# Changing a nanobody against a THUMP domain, round by round

The target is the THUMP domain of a probable tRNA sulfurtransferase from Natranaerobius thermophilus.

Target sequence: TRVLDRVTRVFGIETVSPAVKVESDLEVIKKTALQVFKNHMDSISPQNQVSFKVDCRRADKLFSKNSMEMNQILGAHILDHVPGLKVDVKQPQILLQVEIREDGTYIFTEK

Starting nanobody, numbered sequentially along the chain: QWQLVESGGGLVQAGGSLRLSCTASGFEFIDDYMGWYRQTAGNEREWVAFILRSGKTMYADSVKGRFTISRDNAKNTVYLQMNSLKPEDTAVYYCAALDDNLKPESWGQGTPVTVSS

Backbone model:
Amino acid sequence: TRVLDRVTRVFGIETVSPAVKVESDLEVIKKTALQVFKNHMDSISPQNQVSFKVDCRRADKLFSKNSMEMNQILGAHILDHVPGLKVDVKQPQILLQVEIREDGTYIFTEK
Amino acid sequence: QWQLVESGGGLVQAGGSLRLSCTASGFEFIDDYMGWYRQTAGNEREWVAFILRSGKTMYADSVKGRFTISRDNAKNTVYLQMNSLKPEDTAVYYCAALDDNLKPESWGQGTPVTVSS
């Protein structure tokens, strides 16, 4: 998407999948994070159990939830809606990244 | 409305086990997220464990492998099985009903747990 081109240049960090940008609203972030995660799941071979981790970073210090709270909220939301998952903070098969900034929240997965 | 009542606290030696119960009354216990927290004197309540609608569980690092949260919806009860207890587990333990964003909406009165060395 067009958001990927701008996000990639600004970050200047490791290679990432296209990011989805949404407003920094908790319910919008939850819905979008779940959809981004499900899309990634659809792109990999079916497995009986898949490990994941949510890594939320908050550059916008005015957002009401801190990074730990967001990891818990998003982790629980995904666990409840996607079967066959477990959390693995050290070596997850799927890393869902969420970056909350002043201009919006960027949600993406890593390979 | 909601009334949560914890039980099962007490004095136990280090290395011992204790099972806490939290029973909900005056309402149905369906589809709520539930959790256990604990509090030592002079500190904020600390998250211990969550049990989700799906039955999936989440634990604080300090208790992983030692504590198990479970629920019995027919009895409107959530349990916390605490094994291999340490003196640092000494606290008042609180049960909480949580909303979809893991925000506590209701608390029990607390049940004190003391782990002696």
């Amino acid at each position: 998407t067009r958001v990927l081109d701008r996000v990639t240049r600004v970050f200047g960090i490791e290679t990432v999948s296209p990011a989805v940008k949404v407003e920094s609203d908790l319910e919008v972030i939850k819905k979008t994070a779940l959809q981004v995660f499900k899309n990634h799941m659809d792109s990999i071979s079916p497995q009986n159990q898949v490990s994941f981790k949510v890594d939320c970073r908050r550059a916008d210090k005015l957002f009401s939830k801190n990074s730990m709270e967001m990891n818990q909220i998003l982790g629980a939301h995904i666990l409840d809606h996607v079967p066959g998952l477990k959390v693995d903070v050290k070596q997850p098969q799927i890393l869902l990244q969420v970056e909350i900034r002043e201009d919006g929240t960027y949600i993406f997965t890593e390979k | 409305q909601w009334q949560l009542v914890e039980s099962g606290g007490g004095l136990v030696q280090a290395g011992g086990s204790l099972r806490l119960s939290c029973t909900a009354s005056g309402f149905e216990f369906i589809d709520d997220y539930m959790g256990w927290y604990r509090q030592t004197a002079g500190n904020e309540r600390e998250w211990v464990a969550f049990i989700l609608r799906s039955g999936k569980t989440m634990y604080a690092d300090s208790v992983k492998g030692r504590f198990t949260i479970s629920r019995d919806n027919a009895k409107n009860t959530v349990y916390l099985q605490m094994n291999s207890l340490k003196p640092e587990d000494t606290a008042v333990y609180y049960c909480a009903a949580l909303d979809d964003n893991l925000k506590p909406e209701s608390w029990g009165q607390g049940t004190p747990v003391t782990v002696s060395s």

Every structure and binding effect described here is computed, and none has been measured.

## Round 1: M58N and N101D

Should changing the binder by M58N and N101D be avoided?

Result: Yes, predicted binding drops sharply.

In the starting binder, M58 in CDR2 rests against target Q72 and A76. N101 in CDR3 touches target L26 and hydrogen-bonds to target E27 and K30. The variant has no reliable modelled placement. Aspartate would put a negative charge beside the target's E27, and asparagine lacks methionine's nonpolar reach, so either change could be responsible. The start remains the working design.

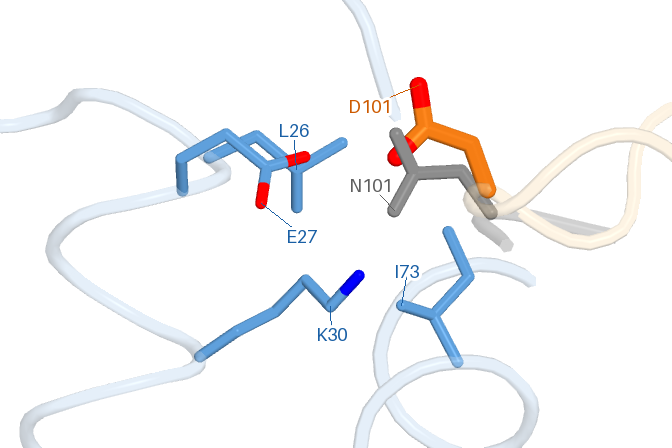
N101D overlaid on the earlier pose near target L26, E27, K30 and I73, with the old side chain gray, the new one orange and target residues blue. Only one of the repeated predictions is pictured each time, with dashes for its possible hydrogen bonds; the description keeps to bonds found in a majority of the models.

## Round 2: F50S

Claim: F50S binds better than the working design. Agree or disagree?

Result: Disagree; it is predicted to bind far worse.

The binder's F50, in CDR2, only grazes target Q72, yet with serine there the complex cannot be modelled confidently. So light a contact hardly explains the loss. The ring may instead support neighboring binder side chains.

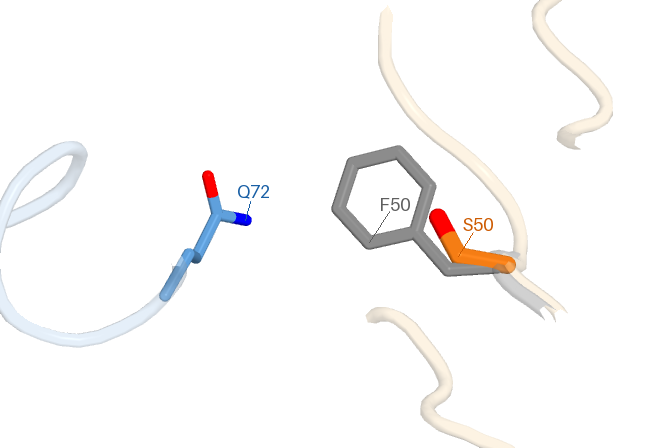
F50S overlaid on the earlier pose, beside target Q72.

## Round 3: Y33L and F50I

Do Y33L and F50I make this binder stickier to the target?

Result: No, it is expected to be much less sticky.

The binder's Y33, in CDR1, lies against target D80 and hydrogen-bonds to it, while its F50 brushes target Q72. Both replacements are hydrophobic, but the variant finds no convincing fit. Ring shape may matter at one or both positions.

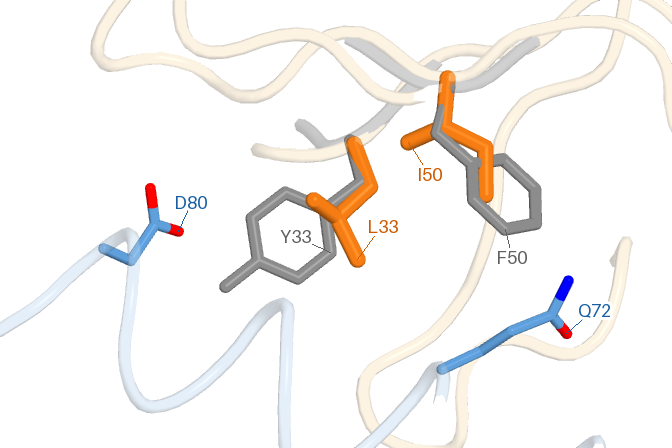
Y33L and F50I overlaid on the earlier pose, with target Q72 and D80.

## Round 4: N101D and L102G

Which direction does affinity move with N101D and L102G?

Result: Steeply downward, in the prediction.

The binder's N101 hydrogen-bonds to target E27 and K30, and its CDR3 neighbor L102 sits against target Q72 and I73. An aspartate side chain cannot donate a hydrogen bond as asparagine does, and glycine has no side chain to pack. Either could explain why no dependable binding arrangement emerges.

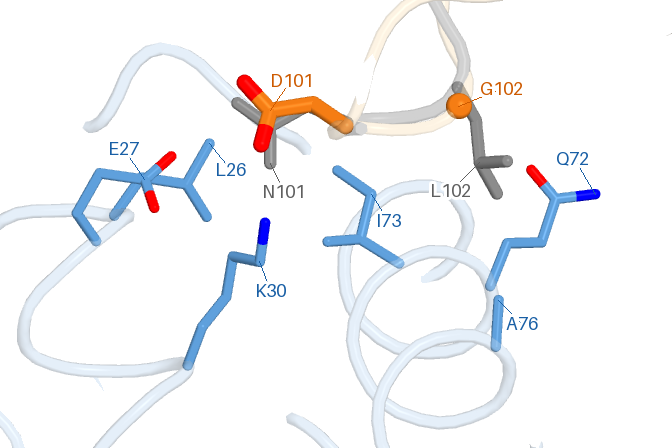
N101D and L102G overlaid on the earlier pose, near target E27, K30, Q72 and I73.

## Round 5: K56N

Should K56N be avoided?

Result: No, it boosts predicted binding.

The binder's K56, in CDR2, only skims target L79, V82 and L85. Asparagine settles against the target's L79. A short, neutral side chain plausibly suits this hydrophobic patch better than a long, flexible one whose charge prefers water. K56N joins the working design.

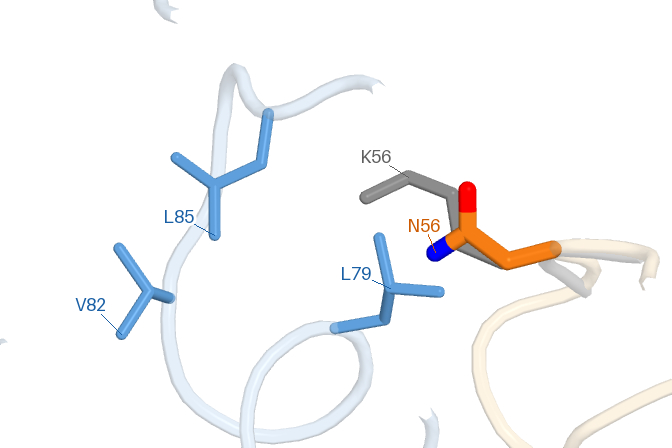
K56N beside target L79, V82 and L85.

## Round 6: N56D and D100E

Claim: N56D with D100E improves on the working design. Agree or disagree?

Result: Disagree; computed binding is far weaker.

The binder's N56 leans on target L79, and its D100, in CDR3, only just reaches target K30. The variant cannot be placed with confidence. Aspartate at binder position 56 would bring a charge to a hydrophobic spot near the acidic target D80, a plausible penalty, although D100E may also contribute.

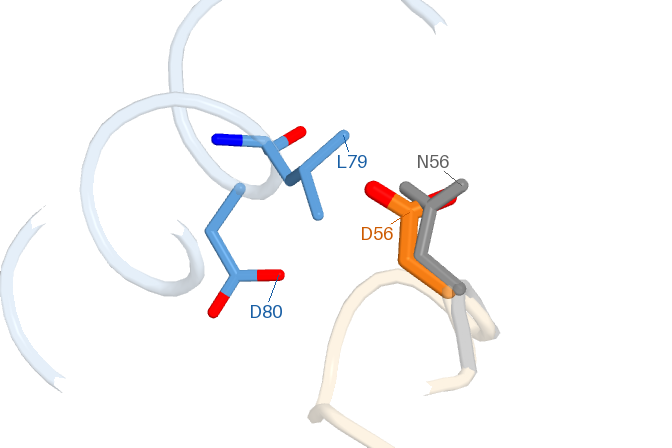
N56D overlaid on the earlier pose, with target L79 and D80.

## Round 7: M58V and N101D

Is the binder stickier with M58V and N101D?

Result: No, it is predicted to be far less sticky.

Valine keeps binder position 58 hydrophobic but may fall short of target Q72 and A76, which methionine reaches. N101D again puts an acid where an amide bonds to target E27 and K30. Like the earlier variants carrying N101D, this one yields no trustworthy complex. That casts suspicion on the change without isolating it.

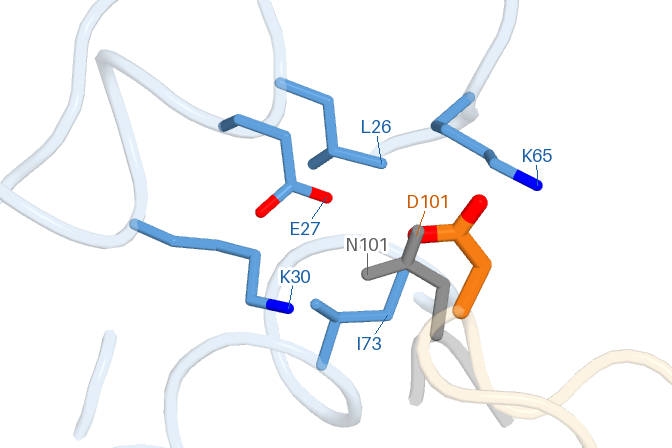
N101D overlaid on the earlier pose, among target L26, E27, K30, K65 and I73.

## Round 8: L52N and S54N

Which way does affinity go with L52N and S54N?

Result: Downward, by a large predicted margin.

In the binder's CDR2, L52 covers target A76, L79 and D80, while S54 hydrogen-bonds to that same aspartate through both backbone and side chain. The variant's position on the target is uncertain. A polar amide probably replaces leucine poorly against this helix, and a larger side chain at 54 could upset the hydrogen bonding.

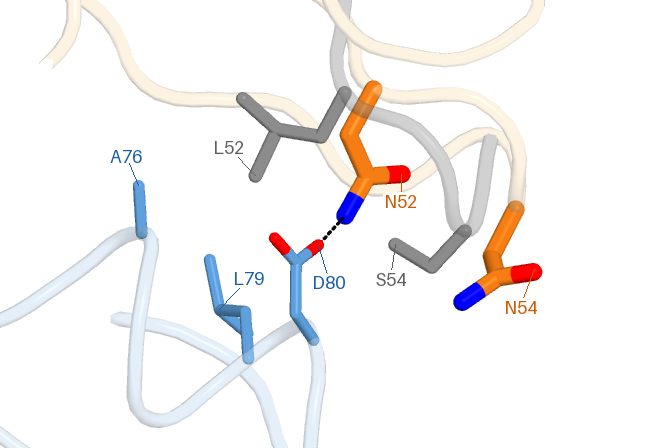
L52N and S54N with target A76, L79 and D80.

## Round 9: M58W and N101H

Is M58W with N101H a pairing to avoid?

Result: Yes, modelled binding falls a long way.

Rigid rings replace the binder's flexible M58, which fits against target Q72 and A76, and its compact N101, which bonds to target E27 and K30. No reliable arrangement results. Crowding is a reasonable guess at either site, and histidine may not reproduce the amide's hydrogen-bond geometry.

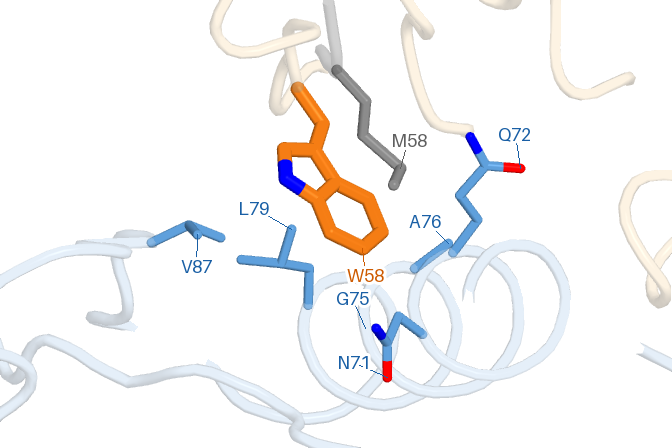
M58W among target N71, Q72, G75, A76, L79 and V87.

## Round 10: R53M and L102Y

Claim: R53M with L102Y makes a better binder than the working design. Agree or disagree?

Result: Disagree; it is expected to bind much worse.

The binder's R53, in CDR2, lightly touches target D80, and its L102 presses on target Q72. The variant has no clear docking position. Methionine removes a positive charge near an acid, while tyrosine adds bulk and a hydroxyl at a packing site. Either may be costly.

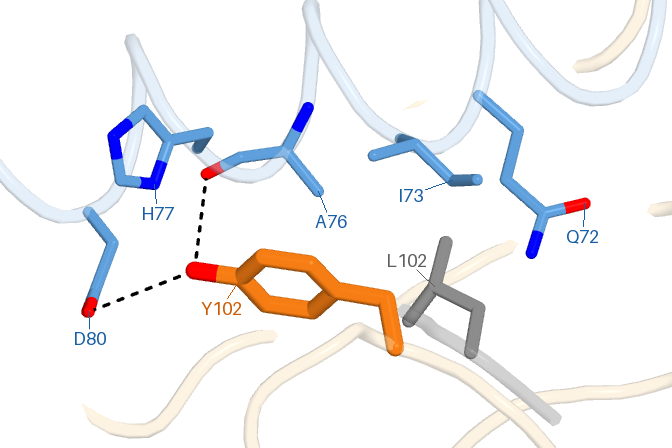
L102Y with target Q72, I73, A76, H77 and D80.

## Round 11: L52G and D100K

Do L52G and D100K make the binder stickier?

Result: No, the prediction is less sticky.

Glycine gives up the packing of binder L52 against target A76, L79 and D80. The binder's S54 also loses its hold on target D80, though its N56 gains a hydrogen bond there. At binder position 100, lysine grazes target K30 just as aspartate does. The contacts point toward CDR2 as the source of the loss, but placing like charges together could also hurt.

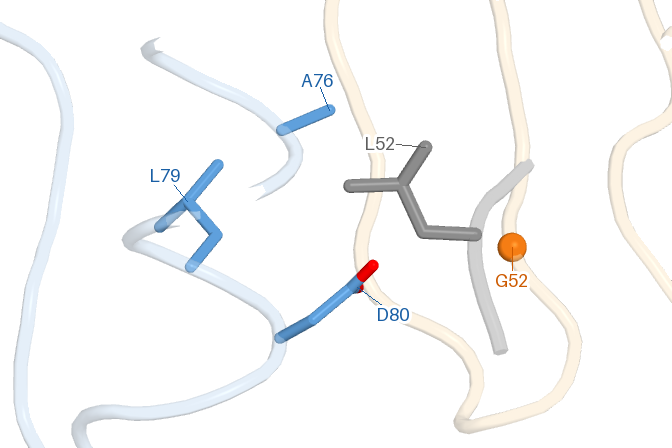
L52G beside target A76, L79 and D80.

## Round 12: F50V and L102F

Where does affinity head with F50V and L102F?

Result: Sharply downward, as computed.

In the working design, binder F50 and L102 both lie against target Q72. Shrinking one and enlarging the other leaves no credible model of the complex. The new ring apparently cannot make up for the old one, and the loss agrees with the sensitivity of position 50 in round 2.

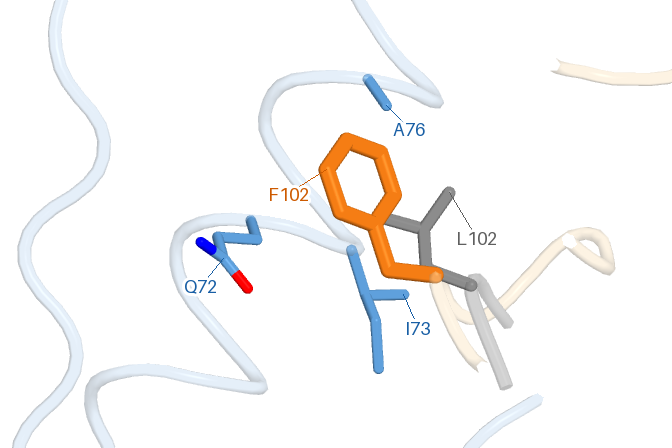
L102F beside target Q72, I73 and A76.

## Round 13: D99R

Should a designer steer clear of D99R?

Result: Yes, predicted binding drops heavily.

The binder's D99, in CDR3, makes no consistent contact with the target, yet the arginine variant cannot be docked reliably. Direct contacts do not explain this. The aspartate may help shape the loop that presents binder N101 and L102.

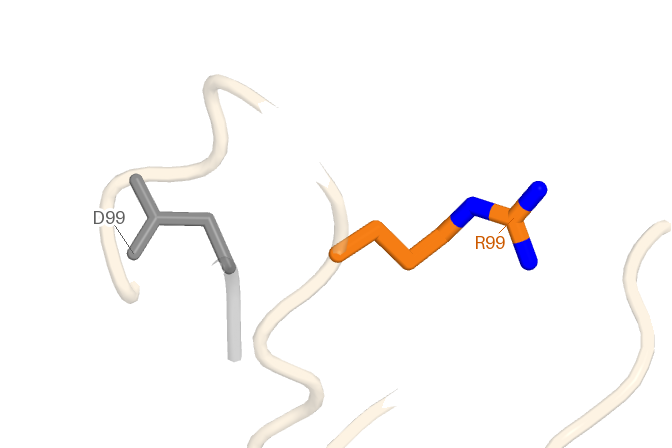
D99R overlaid on the earlier pose, with no target residue close enough to draw.

## Round 14: I30S and S54G

Claim: I30S with S54G binds better than the working design. Agree or disagree?

Result: Agree, it is predicted to bind better.

Glycine surrenders the hydrogen bonds from binder S54 to target D80, and binder L52 stops packing on that aspartate. In exchange, binder R53 forms a salt bridge with it, and binder L102 gains packing on target A76. Glycine's flexibility may let CDR2 bring the arginine into place.

Binder position 30, in CDR1, has no steady target contact before or after, though an indirect contribution remains possible. Both changes join K56N in the working design.

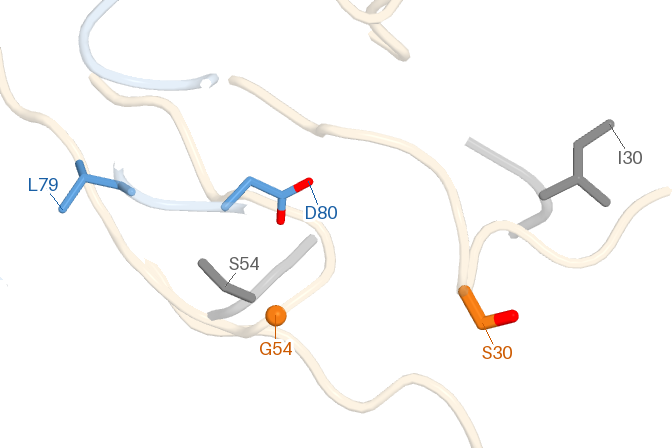
S54G and I30S, with target L79 and D80.

## Round 15: D32N and Y33F

Do D32N and Y33F make this binder stickier?

Result: Yes, it is modelled as stickier.

Binder F33 keeps a ring against target D80 but lacks tyrosine's hydrogen bond, and binder L102 loses some packing on target I73. Position 32 of the binder makes no lasting target contact in either form, so the contacts offer no obvious reason for the gain.

Perhaps the hydroxyl is dispensable once binder R53 pairs with target D80, or removing a negative charge helps near that acid. Both changes enter the working design, with their separate effects unknown.

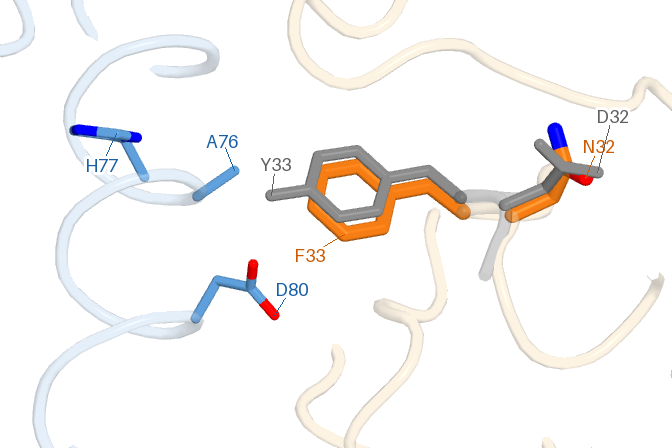
Y33F and D32N, with target A76, H77 and D80.

## Round 16: G54Y and L102F

Which direction does affinity move with G54Y and L102F?

Result: Downward, according to the prediction.

Binder Y54 lies against target D80, which glycine hardly reaches. Binder F102 adds target I73 to leucine's contacts with target Q72 and A76, and binder F33 now meets that alanine too. More contact need not mean better binding: the added rings may strain the loops or shield the target's aspartate from water. The working design stays as it is.

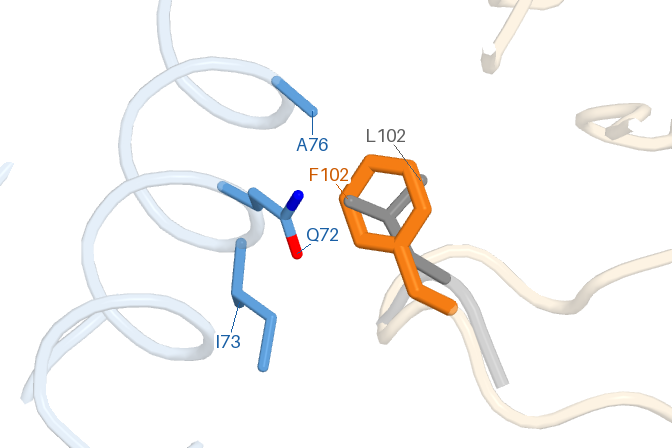
L102F with target Q72, I73 and A76.

## Round 17: L102S

Should L102S be avoided?

Result: Yes, expected binding is far weaker.

Binder L102 nestles against target Q72 and A76, whereas serine only skims those residues and target I73. Elsewhere, binder R53 loses packing on target D80, and binder N56 gains a hydrogen bond to the backbone of target L79. This change comes alone, so it shows that position 102 matters, probably because leucine fills space that a small polar side chain cannot.

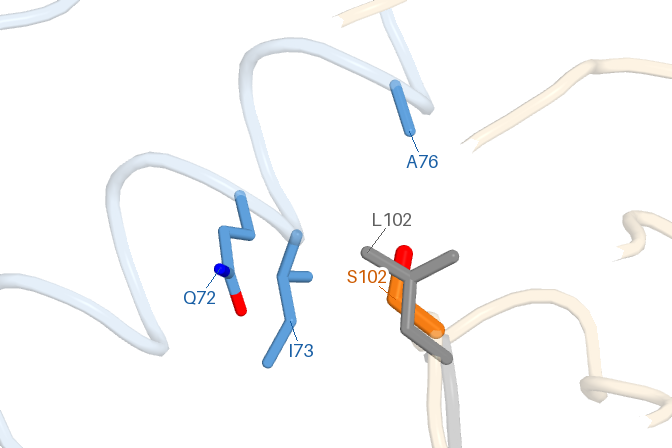
L102S beside target Q72, I73 and A76.

## Round 18: F50W and L102F

Claim: F50W with L102F outdoes the working design. Agree or disagree?

Result: Disagree; its computed binding is much worse.

Binder F50 brushes target Q72, and binder L102 rests on target Q72 and A76. Enlarging both leaves no well-defined complex. L102F is compatible with a defined pose in round 16, so tryptophan, or the two rings together, may overcrowd this spot.

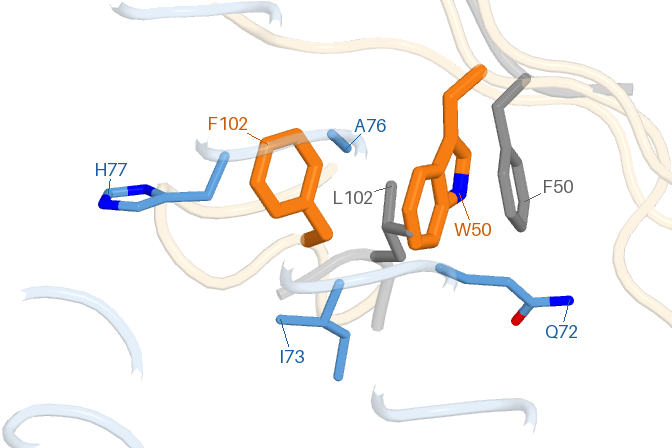
L102F and F50W, with target Q72, I73, A76 and H77.

## Round 19: D99E

Does D99E make the binder stickier to the target?

Result: No, it is predicted to be much less sticky.

Neither aspartate nor glutamate at binder position 99 touches the target steadily, so contacts leave the loss unexplained. Glutamate keeps the charge and adds just one methylene group. Together with D99R, this suggests that CDR3 depends on aspartate's exact geometry.

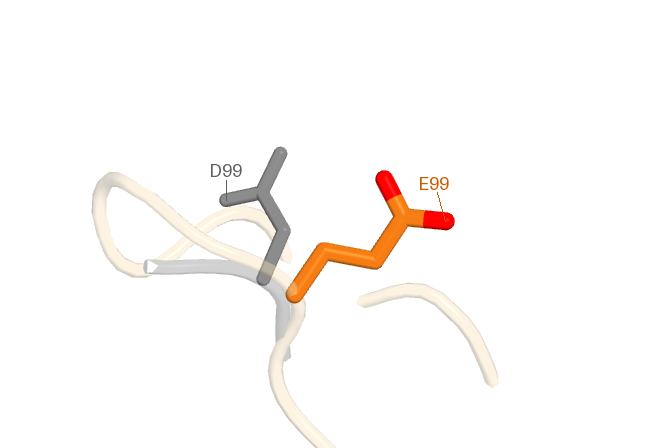
D99E, with no target residue near enough to show.

## The final design

The best design of the series comes from round 15 and carries I30S, D32N, Y33F, S54G and K56N. It is predicted to bind far better than the start, and its interface is modelled with confidence.

Final sequence: QWQLVESGGGLVQAGGSLRLSCTASGFEFSDNFMGWYRQTAGNEREWVAFILRGGNTMYADSVKGRFTISRDNAKNTVYLQMNSLKPEDTAVYYCAALDDNLKPESWGQGTPVTVSS

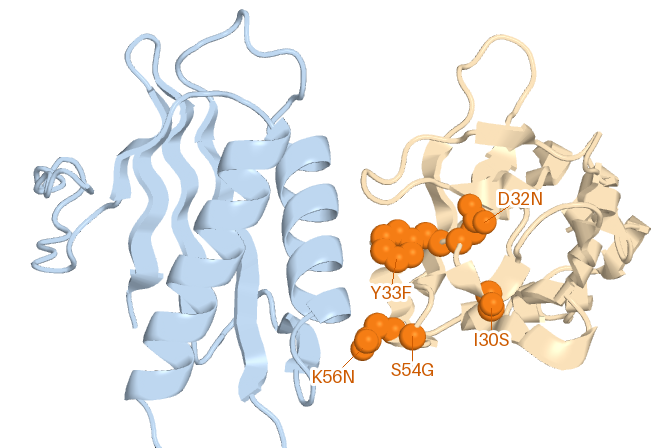
The whole final complex, with the target pale blue, the binder pale orange and side chains that differ from the start as orange spheres.

## What this target wants from a binder

The predictions favor well-fitted, mostly nonpolar packing along the target's helical surface from Q72 to D80. The binder's framework W47 meets target Q72, its M58 and L102 cover target Q72 and A76, and its L52 covers target A76 and L79. At binder position 56, neutral asparagine is preferred to lysine beside target L79.

Polar contacts flank this packing. The binder's N101 offers a neutral amide to target E27 and K30. Target D80 takes a salt bridge from binder R53 and an aromatic neighbor in binder F33, with glycine at binder position 54 in the best arrangement.

The predictions also favor keeping binder F50 and D99, despite their slight or absent target contact, and avoiding a small polar residue at 102. Single changes support each of those points. Paired changes argue more tentatively against acids at binder positions 56 and 101, bulky rings at 54, 58 and 102, and smaller or polar replacements for L52 and M58.